The target is L-fucose mutarotase.

Target sequence: MSMQRLCYVLDLHDDAALIAQYERWHRPSEVWPEVVASLQQAGIAELEIFRSGDRLVMLMTVGEDYDPAAKAARDAGDPRIQAWEALMWRFQKALPGSAPGEKWREAGRIFALSEAVSVQQGSAA

Starting binder sequence: SQAESYAFYAHVGEKLEELTEFEDRKEFLEEQIEKVQEKVKEYKKKAEELKGGELGKEWQAKYIAAKNMKEAAKIMLEELKKEHAEAQQ

Computed backbone of the complex, before any changes:
Amino acid sequence: MSMQRLCYVLDLHDDAALIAQYERWHRPSEVWPEVVASLQQAGIAELEIFRSGDRLVMLMTVGEDYDPAAKAARDAGDPRIQAWEALMWRFQKALPGSAPGEKWREAGRIFALSEAVSVQQGSAA
Amino acid sequence: SQAESYAFYAHVGEKLEELTEFEDRKEFLEEQIEKVQEKVKEYKKKAEELKGGELGKEWQAKYIAAKNMKEAAKIMLEELKKEHAEAQQ
């Protein structure tokens, strides 16, 4: 079973009360069940959000057949998911240079230890 | 259509970010629900008038998307009202 990790970044408005509210909405008991179900239906094995100050990092673990366009299409037709996304904008702050309506921006991986190890142990064969 | 829905949801999200007071958010969403309801009526009529062809299928999809936009806006409004009521306690 082959898994890959995807990494995304986003900011929050730098306001302690808003940040606290954002974190409360993401408590396991507070996040809407429909949001959780959408993530599971998309085949996302794990999704974690980390915060440092007003910066968010989201890590997703997905299978090789993960289809983000298919998830986006299903979500676009789900009013409950769209309501959640719109309400979250009260806390979220678009990154500089974002296109209109763009939220999470994918971060490219620039280093993986396993790749460096593989190259440096390079085949003598 | 996805393009019209995307534009609507993005616009609403941006306005909810910009507006900070409950009454402003409430008024905005009520206005959007009214505007979308007019689209629902129009698109339903067009889908019925053109039933049985490719153009009718296109209007049916727009009608469904408009119903979804209306429902999403109503959900947003109800959640904001609930938050406001809780904050008043």

All structures and binding effects here are computed predictions, not experimental measurements.

Would changing the binder's E to K at position 17 and M to Q at position 76 improve, impair or maintain predicted binding? It likely impairs binding severely. Before the edits, binder E17 hydrogen-bonds to target H13 and rests against target W89, while binder M76 covers target A83, A86 and L87. The variant cannot be placed reliably, so its contacts are unknown. Polar glutamine may suit that nonpolar patch poorly, though the charge reversal could also contribute.

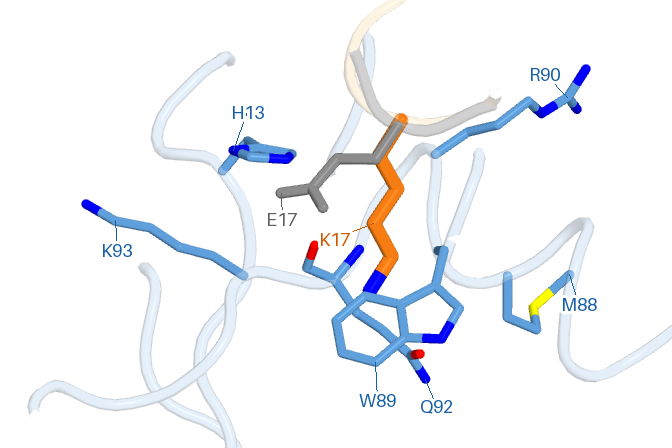
E to K at position 17 is overlaid on the earlier pose near target H13 and W89, with the old side chain gray, the new one orange and target residues blue. These views use one predicted model apiece and draw its polar contacts as dashes; some don't hold up in repeat predictions, and the text doesn't count them.

Is a variant with Y to F at position 6 and A to K at position 72 likely to gain or lose affinity? It is likely to lose a great deal. Binder Y6 only grazes the target loop around G101, whereas binder A72 sits against target P79. No dependable binding arrangement emerges, perhaps because a long, charged lysine cannot fit where alanine does.

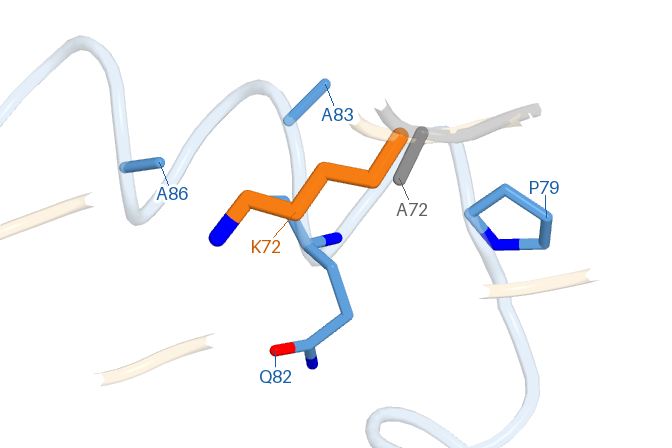
A to K at position 72 is overlaid on the earlier pose near target P79, Q82 and A83.

Relative to the starting design, would Y to K at position 6 and A to Q at position 10 be expected to raise or lower binding? They most likely raise it substantially. Both original residues merely brush the target. Now binder K6 lies against target G101, while binder Q10 reaches target W89 and hydrogen-bonds to the backbone of G101. Glutamine's longer, polar side chain plausibly anchors the binder's first helix to this loop, though either edit could drive the gain. Both are carried forward.

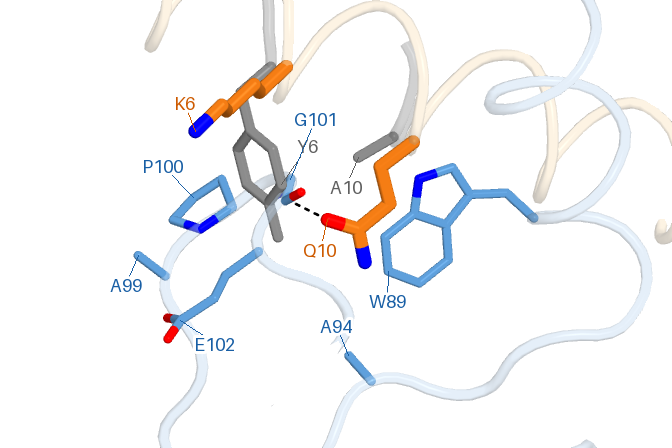
A to Q at position 10 and Y to K at position 6 appear with target W89, P100 and G101.

Does G to R at position 13, with E to N at position 17, strengthen the binder's modelled hold? No, predicted binding gets weaker. Binder R13 presses on target A86 and W89, which glycine hardly reaches. Binder N17 trades glutamate's salt bridge with target R90 for hydrogen bonds to target H13 and the backbone of W89 and Q92. The binder shifts, and its Q10 leaves target W89, so the new contacts may come at the expense of better ones.

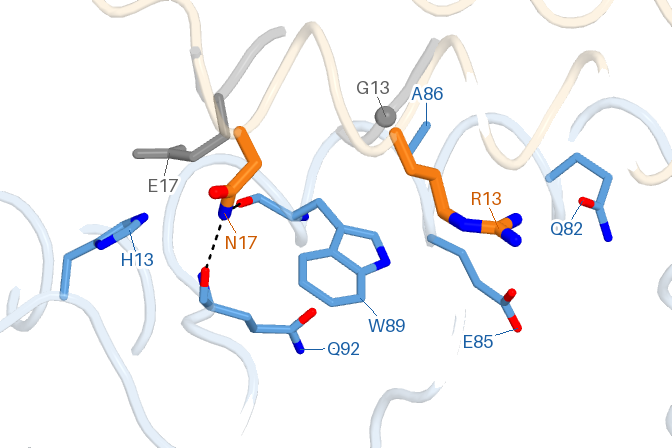
E to N at position 17 and G to R at position 13 appear with target H13, A86, W89 and Q92.

Would E to N at position 14 and A to V at position 72 improve, impair or maintain computed binding? They likely impair it. Binder position 14 loses its faint touch on target W89. Binder A72 nestles among target P79, Q82 and A83, but valine keeps only A83, and the binder sits differently. Even a small branched side chain may crowd this spot.

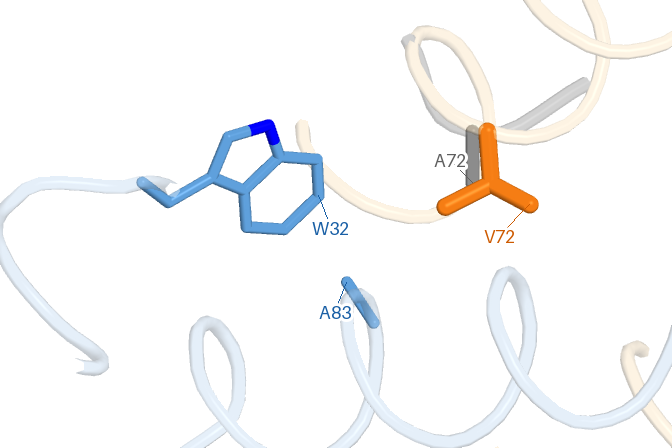
A to V at position 72 is shown with target W32 and A83.

Is affinity likely to rise or fall with Y to K at position 9 and A to K at position 72? It is likely to fall sharply. Binder Y9 lies on target Q82 and A86, along the same helix that binder A72 meets. The variant has no trustworthy placement, but burying charges against this helix could be costly.

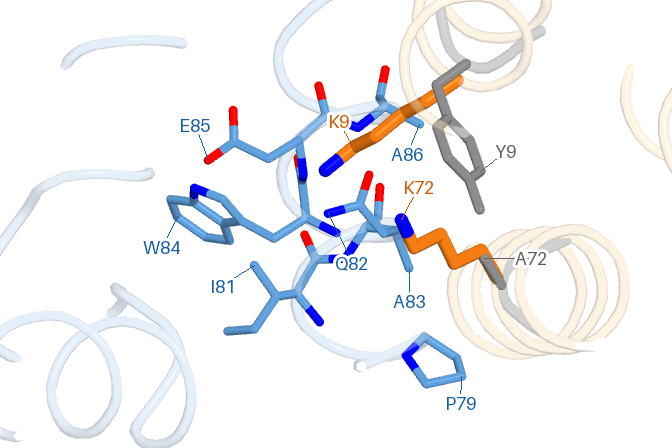
A to K at position 72 and Y to K at position 9 are overlaid on the earlier pose near target P79, Q82 and A86.

Relative to the best design so far, would L to E at position 16 and E to Q at position 79 be expected to raise or lower binding? They most likely lower it greatly. Where leucine makes little contact, binder E16 forms a salt bridge with target R90, but binder E17 loses its own. Binder Q79 keeps target W32, while both it and binder M76 leave target L87. The relocated salt bridge apparently cannot offset the lost nonpolar contact.

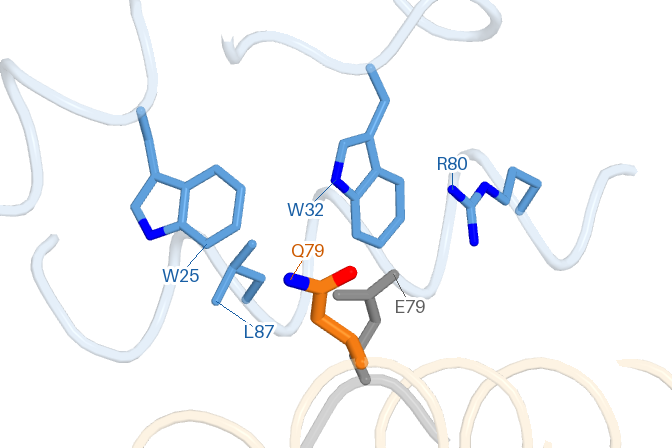
E to Q at position 79 is shown with target W25, W32 and L87.

Does Q to E at position 10, with G to R at position 13, tighten modelled binding? No, binding is predicted to weaken. Binder E10 still meets target G101 but loses the backbone hydrogen bond, and binder R13 takes over its contact with target W89. Unlike glutamine, a charged glutamate side chain cannot donate a hydrogen bond, which may matter alongside the added bulk at position 13.

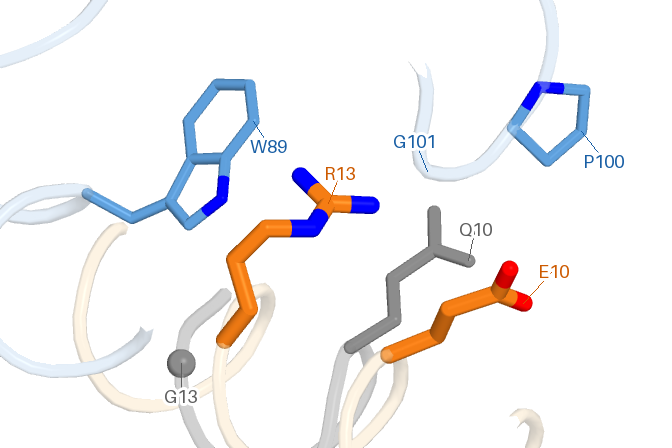
Q to E at position 10 and G to R at position 13 appear with target W89, P100 and G101.

Would G to I at position 13 and N to V at position 68 help, harm or preserve predicted binding? They likely harm it badly. Binder I13 settles on target A86 and W89, seemingly displacing binder Y9 and Q10 from them. Binder V68 stays against target G77 and P79, but its hydrocarbon side chain cannot reproduce asparagine's hydrogen bond to the backbone of target A76.

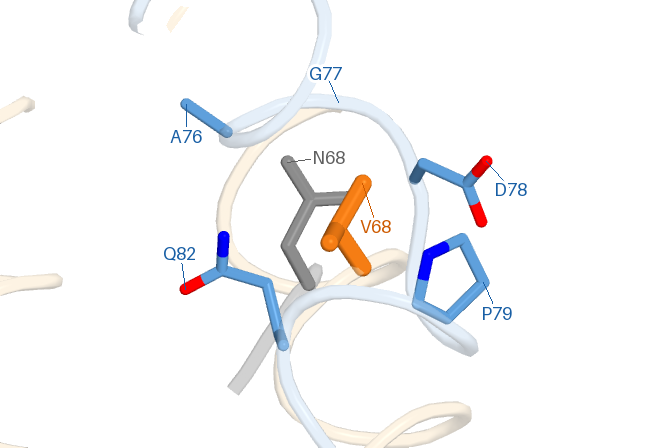
N to V at position 68 is shown with target A76, G77 and P79.

Is a variant with G to I at position 13 and N to M at position 68 likely to gain or lose affinity? A large loss is likely. Its placement is too uncertain to reveal contacts, but it again fills the space glycine leaves and removes asparagine's hydrogen-bonding amide. Either could be responsible.

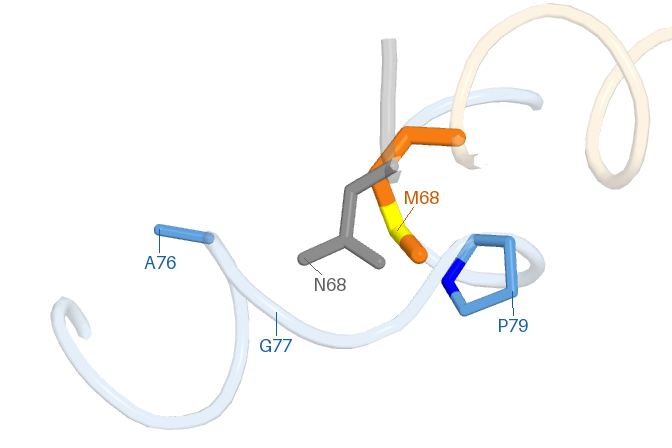
N to M at position 68 is shown with target A76, G77 and P79.

Compared with the best design so far, are Y to L at position 9 and E to A at position 17 predicted to raise or lower binding? Neither; they likely leave it about unchanged. Binder L9 keeps tyrosine's contacts with target Q82 and A86 and adds E85. Binder A17 still touches target R90, without the salt bridge. Neither ring nor charge seems essential, although opposing effects could cancel. These edits are not kept.

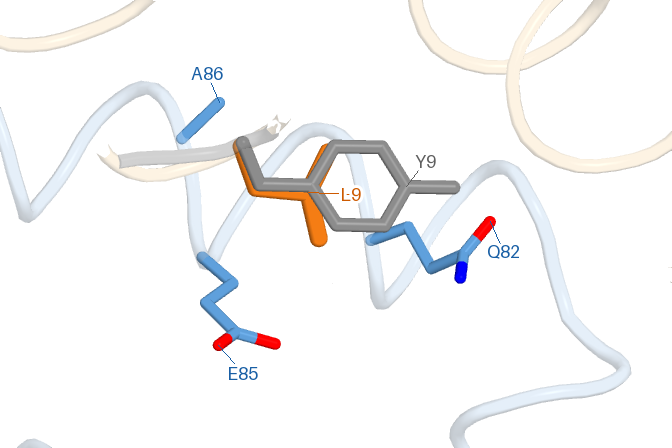
Y to L at position 9 is shown with target Q82, E85 and A86.

Does K to E at position 6, with E to H at position 83, strengthen the binder's predicted grip? No, modelled binding gets much weaker. Binder position 6 loses contact with target G101. Binder H83 only skims target W25, giving up glutamate's salt bridge to target R90. Losses on separate binder helices may together loosen the interface.

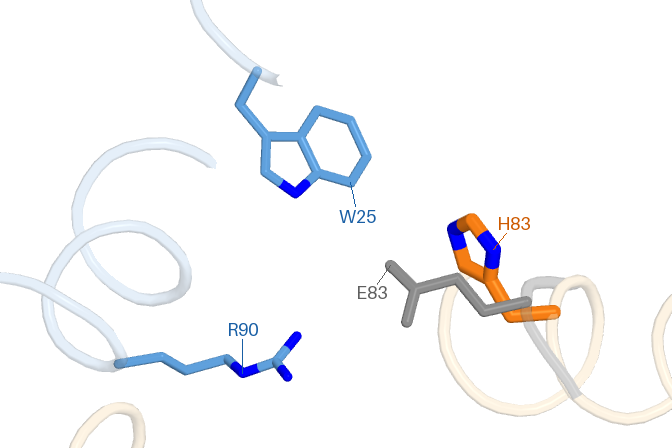
E to H at position 83 is shown with target W25 and R90.

Would M to I at position 76 and E to V at position 79 improve, impair or maintain computed binding? They likely improve it. Binder I76 retains target A83 and L87 while releasing A86. Binder V79 keeps target W32 and L87 and adds W25. Nonpolar valine plausibly suits these tryptophans and leucine better than a charged glutamate, though its effect cannot be separated from isoleucine's. Both edits join the best design so far.

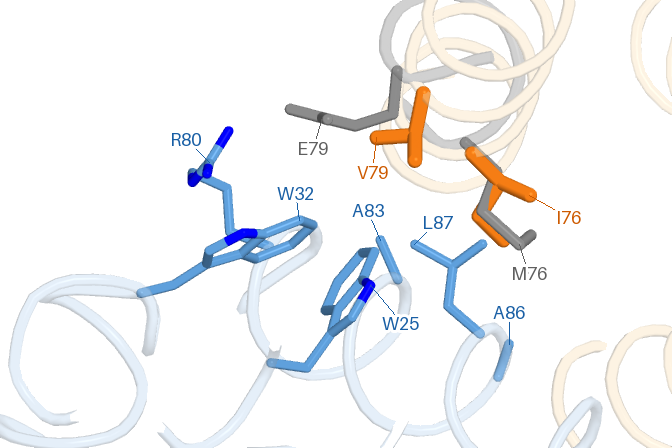
E to V at position 79 and M to I at position 76 appear with target W25, W32, A83 and L87.

Is the binder likely to gain or lose affinity with E to V at position 71 and E to T at position 83? It is likely to lose affinity. Binder V71 preserves the contact with target P79, but the short, neutral binder T83 scarcely reaches target R90. The missing salt bridge is the more evident explanation.

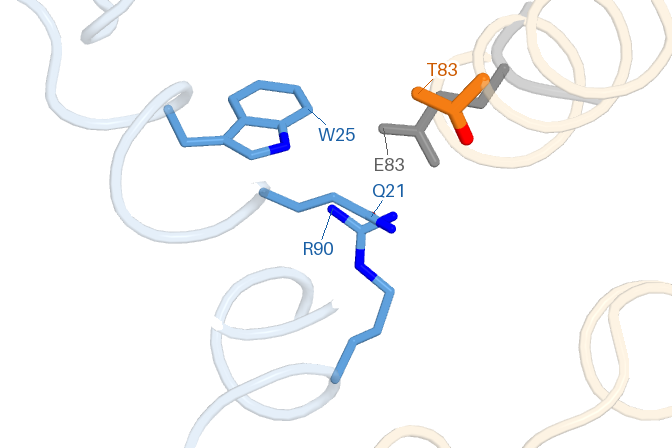
E to T at position 83 is shown with target Q21, W25 and R90.

Against the best design so far, would E to R at position 17 and E to K at position 71 be expected to raise or lower binding? Neither; predicted binding stays about level. Binder R17 hydrogen-bonds to target H13, as E17 does in that design, and leans on target L18 and R90 instead of W89. Binder K71 still rests on target P79, suggesting that the carbon chain matters more there than the charge. Neither edit is carried forward.

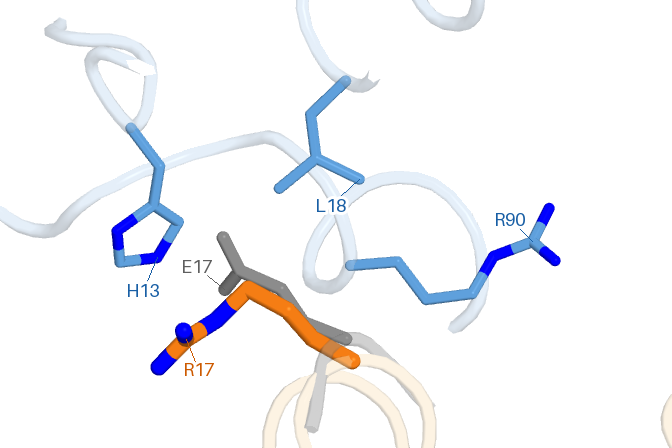
E to R at position 17 is shown with target H13, L18 and R90.

Does L to W at position 16, with E to Q at position 83, strengthen the binder's modelled hold? No, binding is expected to weaken. Before the edits, binder L16 lies on target A86 and L87, and binder E83 pairs with target R90. Afterward the binder docks differently, with its W16 on target P79 and R80 and its Q83 on target P79. Added bulk, lost charge or both may unsettle the earlier arrangement.

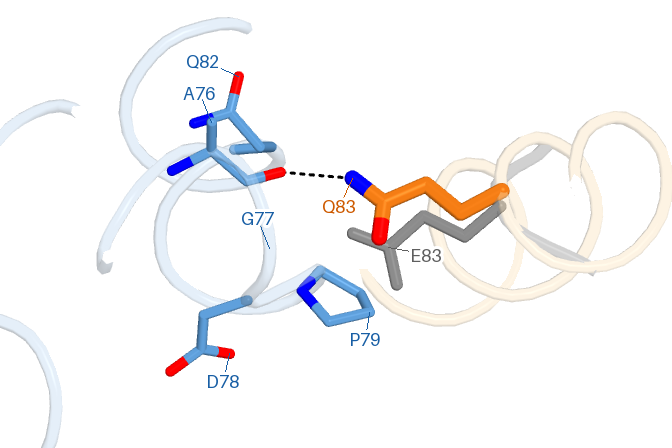
E to Q at position 83 is shown with target G77, P79 and Q82.

The best design overall, predicted to bind far better than the start, carries Y to K at position 6, A to Q at position 10, M to I at position 76 and E to V at position 79.

Final binder sequence: SQAESKAFYQHVGEKLEELTEFEDRKEFLEEQIEKVQEKVKEYKKKAEELKGGELGKEWQAKYIAAKNMKEAAKIILEVLKKEHAEAQQ

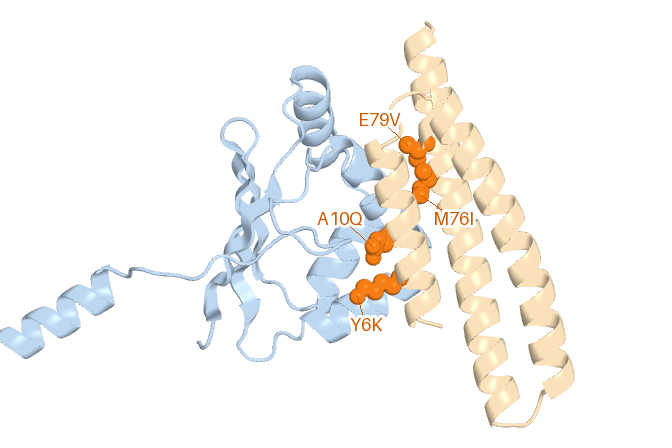
The whole final complex shows the target in pale blue and the binder in pale orange, with side chains that differ from the start as orange spheres.

The predictions favor a nonpolar face on the binder's third helix, where I75, I76, V79 and L80 together cover target W25, W32, A83 and L87. Flanking that face, they favor a small A72 against target P79, an N68 that hydrogen-bonds to the target backbone, and an acidic E83 paired with target R90. On the binder's first helix, they favor K6 with Q10 near the target's G101 loop, tyrosine or leucine at position 9, glycine at 13 and leucine at 16. Binder positions 17 and 71 appear more tolerant, even of reversed charge.

Since the edits come in pairs, each single-position preference is an inference. With that caution, the predictions argue against enlarging binder positions 13 or 72, putting polar side chains at 76 or 79, replacing the amide at 68, or removing the negative charge at 83.